# Shaping a minibinder against a HicA family toxin

The target is a bacterial addiction module toxin of the HicA family, or possibly one domain of it. The binding site combines the face of a helix near its N terminus, a short helix near its C terminus and the adjoining loops.

Target sequence: MGRVGPLSSKEIELILTSKGFSLARQKGSHRVFRNNNGNIVVVPQSKSIPPGTIASIIRQSNLPRSLFESPQP

Starting binder, 85 residues: PSPAERAEMRAERLAKRISATLEEIMKYMRMVQQGIERRRALRMIRKYLRKLEYFRKNKARSPRNRRALRRLIRVTRIFLAEQMQ

Modelled complex:
Amino acid sequence: MGRVGPLSSKEIELILTSKGFSLARQKGSHRVFRNNNGNIVVVPQSKSIPPGTIASIIRQSNLPRSLFESPQP
Amino acid sequence: PSPAERAEMRAERLAKRISATLEEIMKYMRMVQQGIERRRALRMIRKYLRKLEYFRKNKARSPRNRRALRRLIRVTRIFLAEQMQ
Repeated sequence: MGRVGPLSSKEIELILTSKGFSLARQKGSHRVFRNNNGNIVVVPQSKSIPPGTIASIIRQSNLPRSLFESPQP
Repeated sequence: PSPAERAEMRAERLAKRISATLEEIMKYMRMVQQGIERRRALRMIRKYLRKLEYFRKNKARSPRNRRALRRLIRVTRIFLAEQMQ
């Protein structure tokens, strides 16, 4: 199981968009993404998303964890 | 400004260019997924992928920008590979 490395909200948004999510709503400092399966992902706007928040995003998205793991140098 | 401050300014300028490129990629990904101008949208995503690759090879100096580019390139490549099957 690979590490979930540092991720910005913009990196998370690309991952989500690449897998069929789109921005459904912006609520304050958070953006809410939705896909066609009814999954809803809340993404805080940040240059560095905490690991616990990334874990919640992975769970909400139902996407493979490997998409969020740190790329090798 | 100091040398360290100039390096941070360069990293921030590149981060903005990366962000703009990313917005284009996401726009065209949405077009592909909606079936709107699919061939052109895929061509545009490949164009912007090459731009990210150029940034990684020639511009990225900060660890944050290097890491971001590696991830963005990987995600974009996976998306394109999935569309070709």

The binder meets this site with its helices 1 and 3. None of these binders has been made or assayed, and all structures and binding effects are predictions. Each round modifies the best design so far, called the template.

## 1. L72W/R74K

What does L72W/R74K do in binder helix 3? It is strongly disfavored by the calculation.

Binder L72 rests against target E11 and L14, and W72 also reaches L7 and I15. K74 loses the hydrogen bond from R74 to the target E69 backbone, while binder L22, R70 and R71 each lose some packing. The bulky indole may displace its neighbors, but this pair cannot assign blame. The template stays.

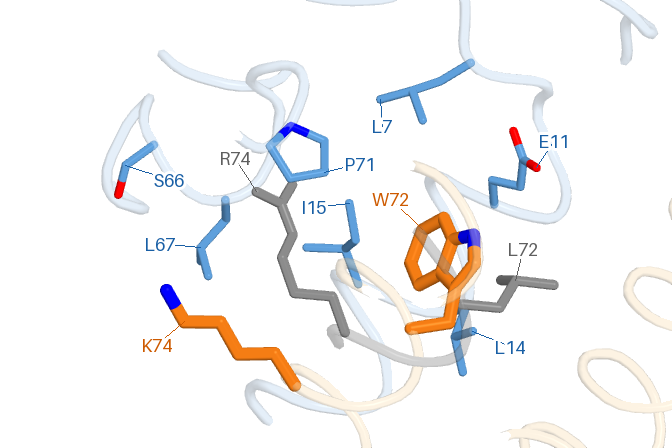
L72W/R74K near target L7, E11, L14 and I15, with old side chains gray, new ones orange and target residues blue. Dashes in these pictures mark polar contacts in a single prediction; the description keeps to bonds found in a majority of the models.

## 2. R70F/R71Y

How do two aromatic rings in helix 3, R70F/R71Y, fare? Predicted binding is reduced, and the pair is dropped.

Binder R71 forms a salt bridge with target E11 and hydrogen bonds to the backbone of P6, F68 and E69. Y71 bonds to target F68 and S70 but cannot supply the charge, a plausible cost. At binder position 70, packing shifts from target P71 and P73 to S70 and P71.

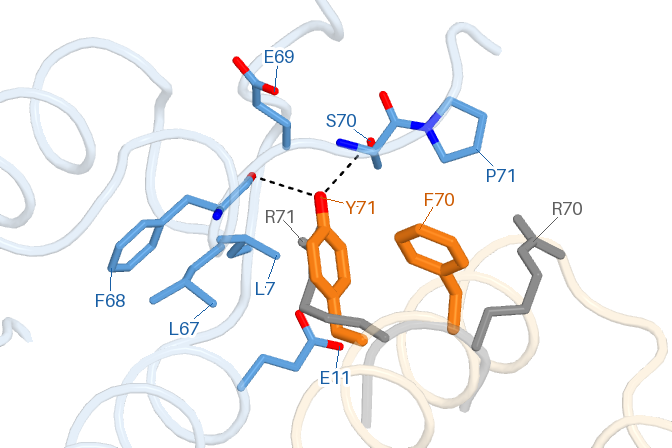
R70F/R71Y beside target E11, F68, S70 and P71.

## 3. R70L/R71S

What about smaller side chains there, R70L/R71S? Computed binding goes down, so the template stands.

L70 makes no lasting contact, whereas R70 lies against target P71 and P73. S71 merely touches target E11, and is probably too short to reach the backbone groups that arginine links.

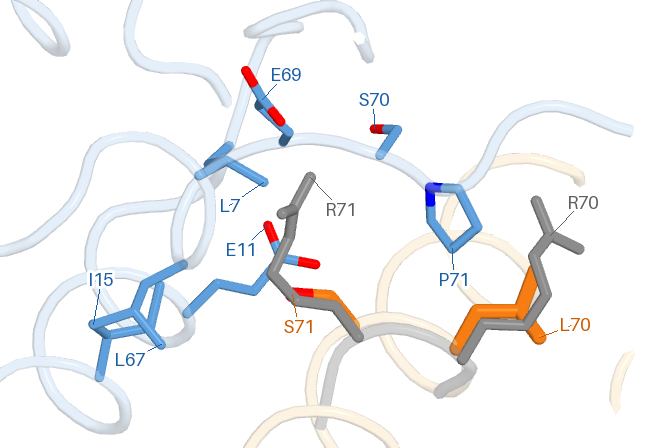
R70L/R71S with target L7, E11, E69 and P71.

## 4. F79E

What follows from F79E, farther along helix 3? It is predicted to impair binding severely and is discarded.

Binder F79 lies against target S18. With glutamate, the calculation cannot place the binder reliably, so there are no new contacts to inspect. Replacing a broad nonpolar surface with a charge that prefers water may be the cause.

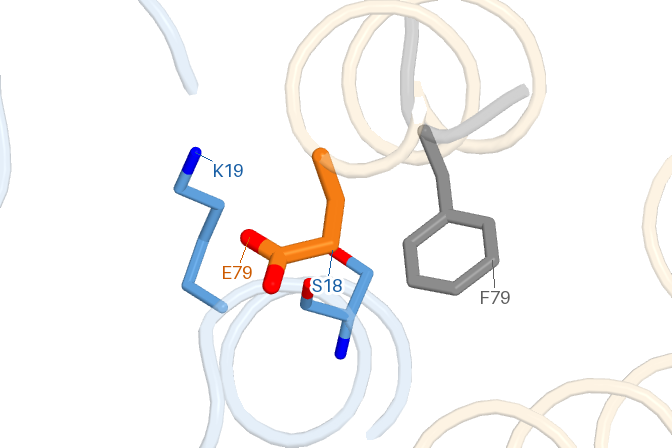
F79E near target S18 and K19.

## 5. R71Q/R74G

How does the design respond to R71Q/R74G in helix 3? Predicted binding is greatly reduced, and both arginines stay.

Q71 replaces the whole R71 network with a hydrogen bond to the target L67 backbone, and G74 lets go of target E69. Binder R67 takes up a salt bridge with target E11, apparently without compensating. Glycine may also weaken the helix.

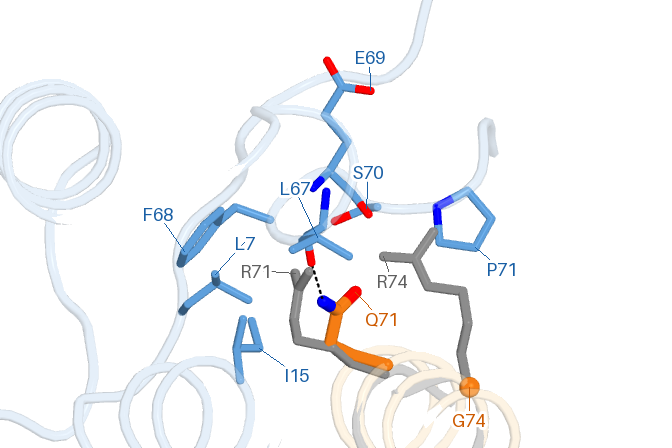
R71Q/R74G beside target L67, F68 and E69.

## 6. V75H

What is the effect of V75H in helix 3? The calculation disfavors it, and valine is retained.

Binder V75 sits against the nonpolar target pair L14 and I15. H75 keeps I15 and hydrogen bonds to the target L67 backbone, but leaves L14, while binder R70 slips off target P71. The polar bond seems a poor exchange for that packing.

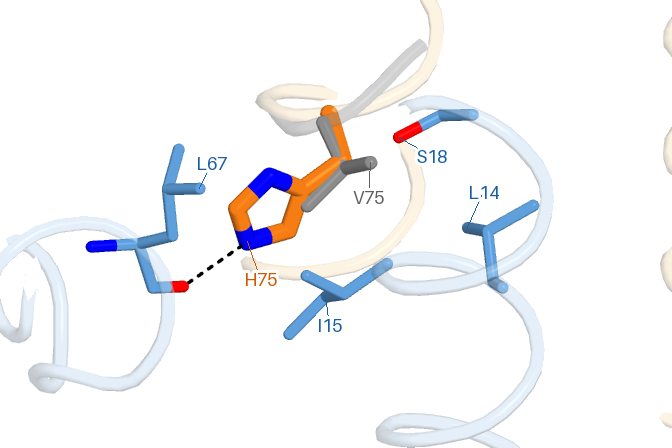
V75H among target L14, I15 and L67.

## 7. M26Y/R30T

In helix 1, what does M26Y/R30T do? It is predicted to be deleterious and is set aside.

Binder M26 spans target E13, L14 and T17, while Y26 reaches only T17. Binder position 30 just grazes target T17 either way. Despite gains elsewhere, binder L72 and V75 also lose target L14, suggesting that flexible methionine fits this face better than a rigid ring.

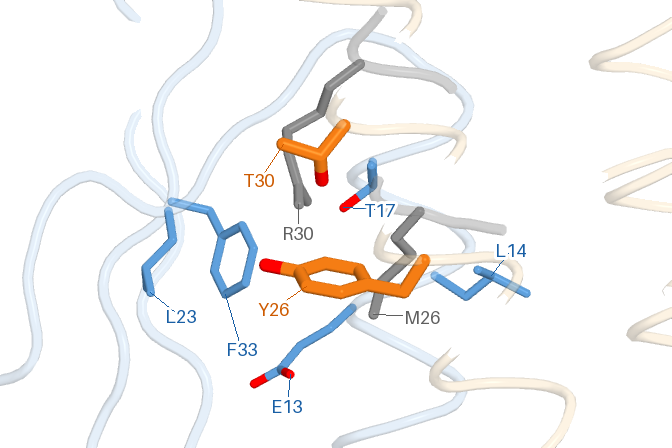
M26Y/R30T opposite target E13, L14 and T17.

## 8. E82W

How does E82W, near the end of helix 3, fare? Computed binding goes down sharply, so glutamate stays.

Binder E82 forms a salt bridge with target K19, and W82 finds no stable partner. Complementary charge appears to matter more here than surface area.

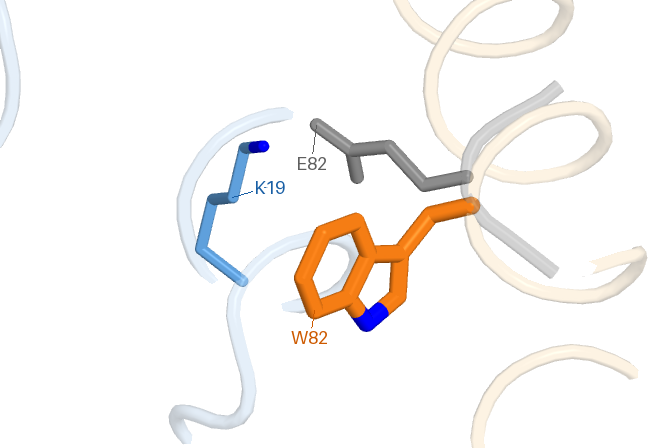
E82W beside target K19.

## 9. R71W

What happens with R71W alone in helix 3? It is predicted to impair binding and is not kept.

W71 spreads over target L7, E11, I15 and the stretch from L67 to P71, but the salt bridge and backbone hydrogen bonds vanish. Binder R70 also loses target P71. Broad packing apparently cannot replace the polar bonds of R71.

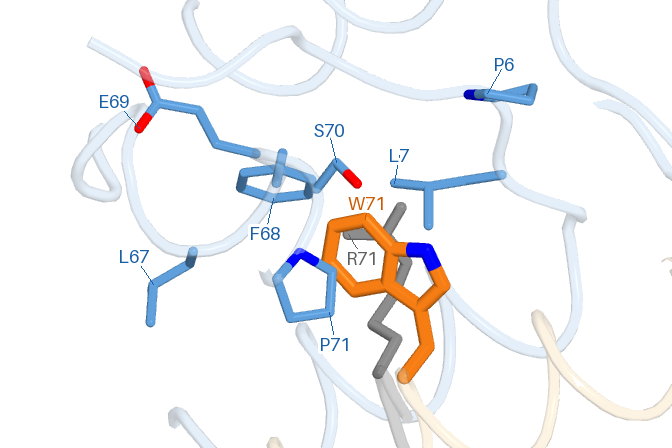
R71W with target P6, L7 and L67 through P71.

## 10. L22F/R64T

What comes of L22F/R64T, in helices 1 and 3? The pair is heavily disfavored by the calculation and is rejected.

Binder L22 nestles against target K10 and L14, while R64 only brushes target K47. The variant has no dependable modelled placement. Crowding by phenylalanine is possible, but the two substitutions cannot be separated.

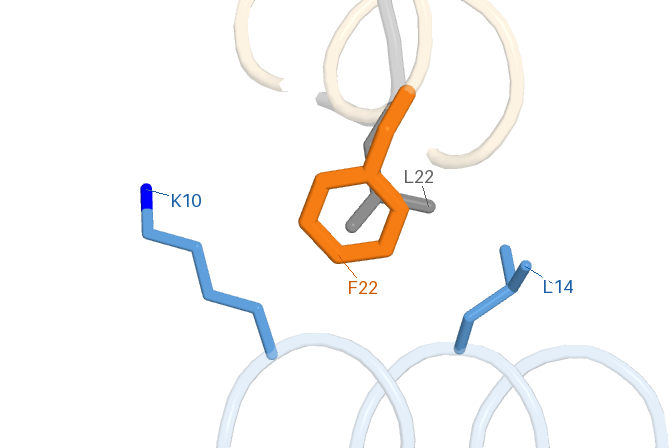
L22F near target K10 and L14.

## 11. R67A/R74M

What if helix 3 gives up two charges through R67A/R74M? Predicted binding is essentially unchanged, and the template stays.

Binder R67 only skims target P6 and P71, so A67 forfeits little by making no contact. M74 trades the backbone bond to target E69 for packing against P71. Neither arginine appears essential.

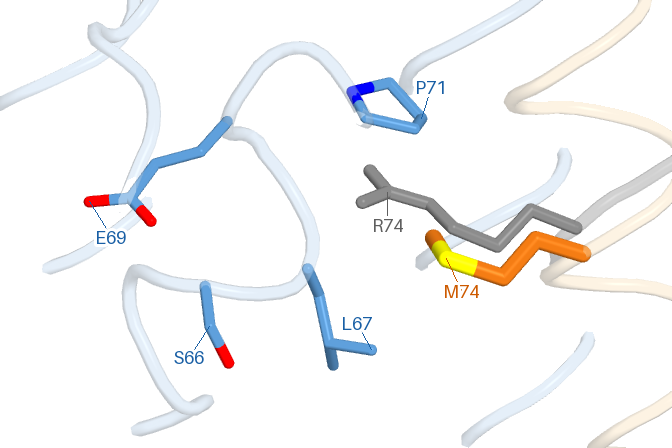
R74M near target S66, E69 and P71.

## 12. R67E

What does a charge reversal in helix 3, R67E, bring? Predicted binding is improved, and this variant becomes the template.

Where arginine made only glancing contact, E67 rests against target S70 and hydrogen bonds to it. A carboxylate is a good acceptor for a serine hydroxyl, which may explain the gain. Meanwhile, binder I25 replaces L22 against target L14.

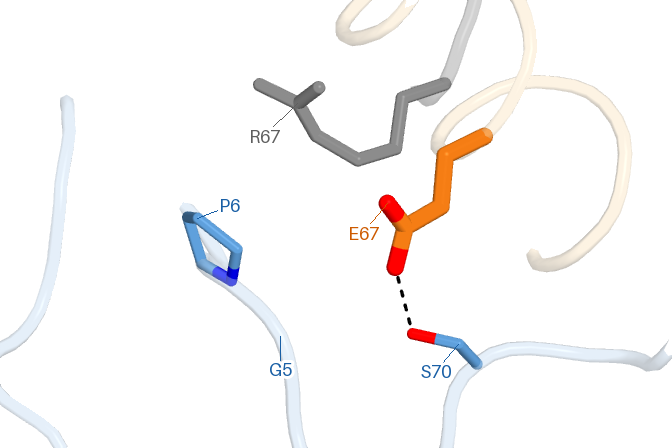
R67E with target G5, P6 and S70.

## 13. A68L

How does the neighboring substitution A68L fare? Computed binding goes down, so alanine stays.

A68 scarcely reaches target E11, whereas L68 presses against it. Elsewhere, binder E23 swaps its salt bridge from target K10 to R31 and approaches the like-charged E13. Binder R64 loses its bond to the target K47 backbone, and L22 replaces I25 against target L14. The added bulk may shift the binder unfavorably.

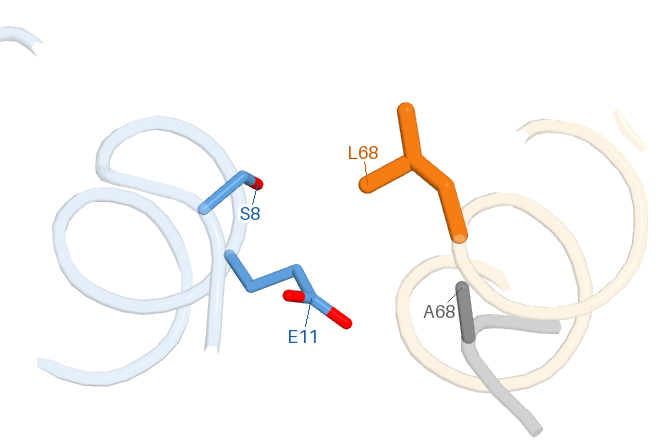
A68L beside target S8 and E11.

## 14. R74K

What does R74K do by itself in helix 3? It is predicted to be neutral and is not adopted.

In this template, R74 bonds to the backbone of target S66 and E69 and touches P71, while K74 hardly reaches S66. The contacts do not explain why the loss costs so little. The result points to L72W as the likelier problem in round 1, although the templates differ.

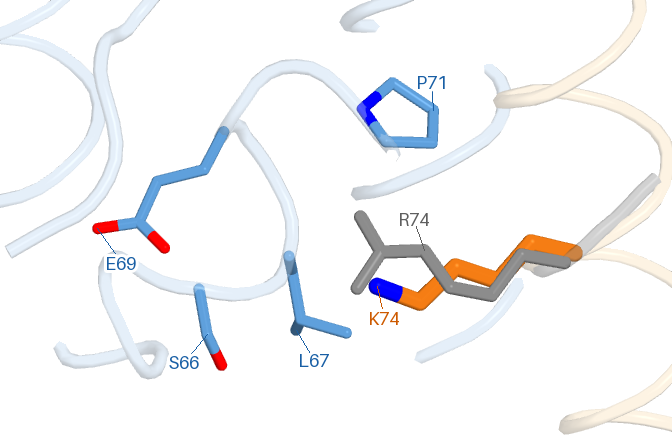
R74K with target S66, E69 and P71.

## 15. L22I/R56L

What results from L22I/R56L, in helices 1 and 2? Computed binding goes up, and both substitutions enter the template.

Binder L22 touches only target K10 here, while I22 also reaches L14. Binder position 56 has no persistent target contact before or after, and E23 moves near the like-charged target E13. Better nonpolar packing by isoleucine is plausible, but R56L could contribute through the binder's own fold.

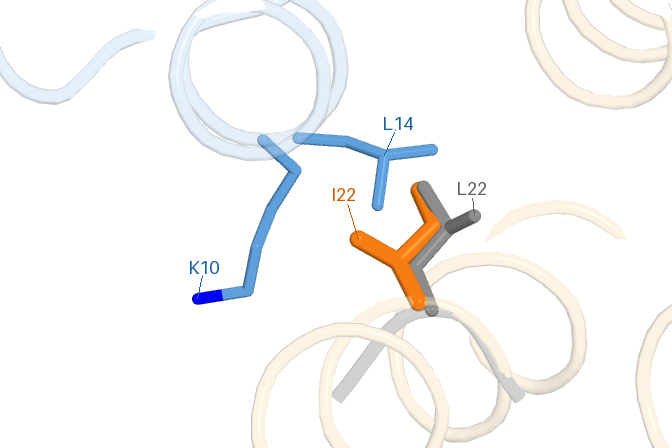
L22I against target K10 and L14.

## 16. L72Q/E82M

How does L72Q/E82M in helix 3 fare? It is predicted to be strongly deleterious and is discarded.

The variant yields no trustworthy model of the complex. In the template, L72 covers target E11 and L14, and E82 pairs with target K19. Losing the nonpolar side chain, the charge or both could account for the result.

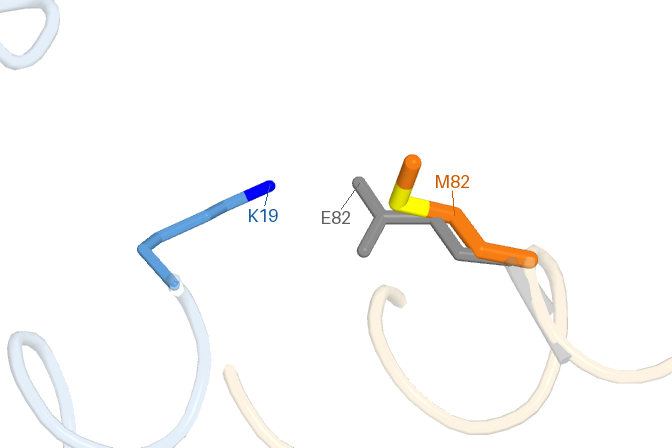
E82M near target K19, with the variant laid onto the template's pose.

## What this target wants from a binder

The best design carries L22I/R56L/R67E. The calculation strongly favors it over the start, and its interface is predicted with confidence.

Final sequence: PSPAERAEMRAERLAKRISATIEEIMKYMRMVQQGIERRRALRMIRKYLRKLEYFLKNKARSPRNREALRRLIRVTRIFLAEQMQ

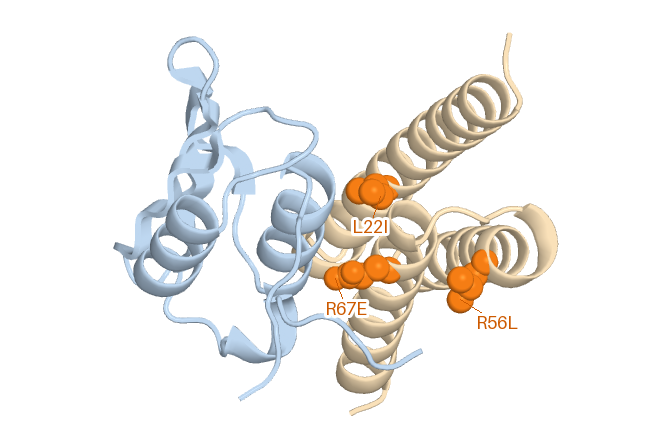
The final complex, with the target pale blue, the binder pale orange and the L22I/R56L/R67E side chains as orange spheres.

The predictions favor a nonpolar core over target L14, I15, T17 and S18. Binder I22, I25, M26, M29, L72 and V75 supply aliphatic or flexible side chains, and F79 adds a ring. Variants with rings at binder positions 22, 26, 72 or 75 are disfavored, though only V75H is tried alone. Binder position 68 does better with alanine than leucine.

Around this core, the predictions favor matched polar partners: binder R71 for target E11 and the nearby backbone, binder E82 for target K19, and binder E67 for target S70. Binder position 74 is more tolerant, accepting lysine or, alongside R67A, methionine. The calculations argue against crowding the core, putting glutamate in place of F79, or trading the salt bridges of R71 and E82 for bulk.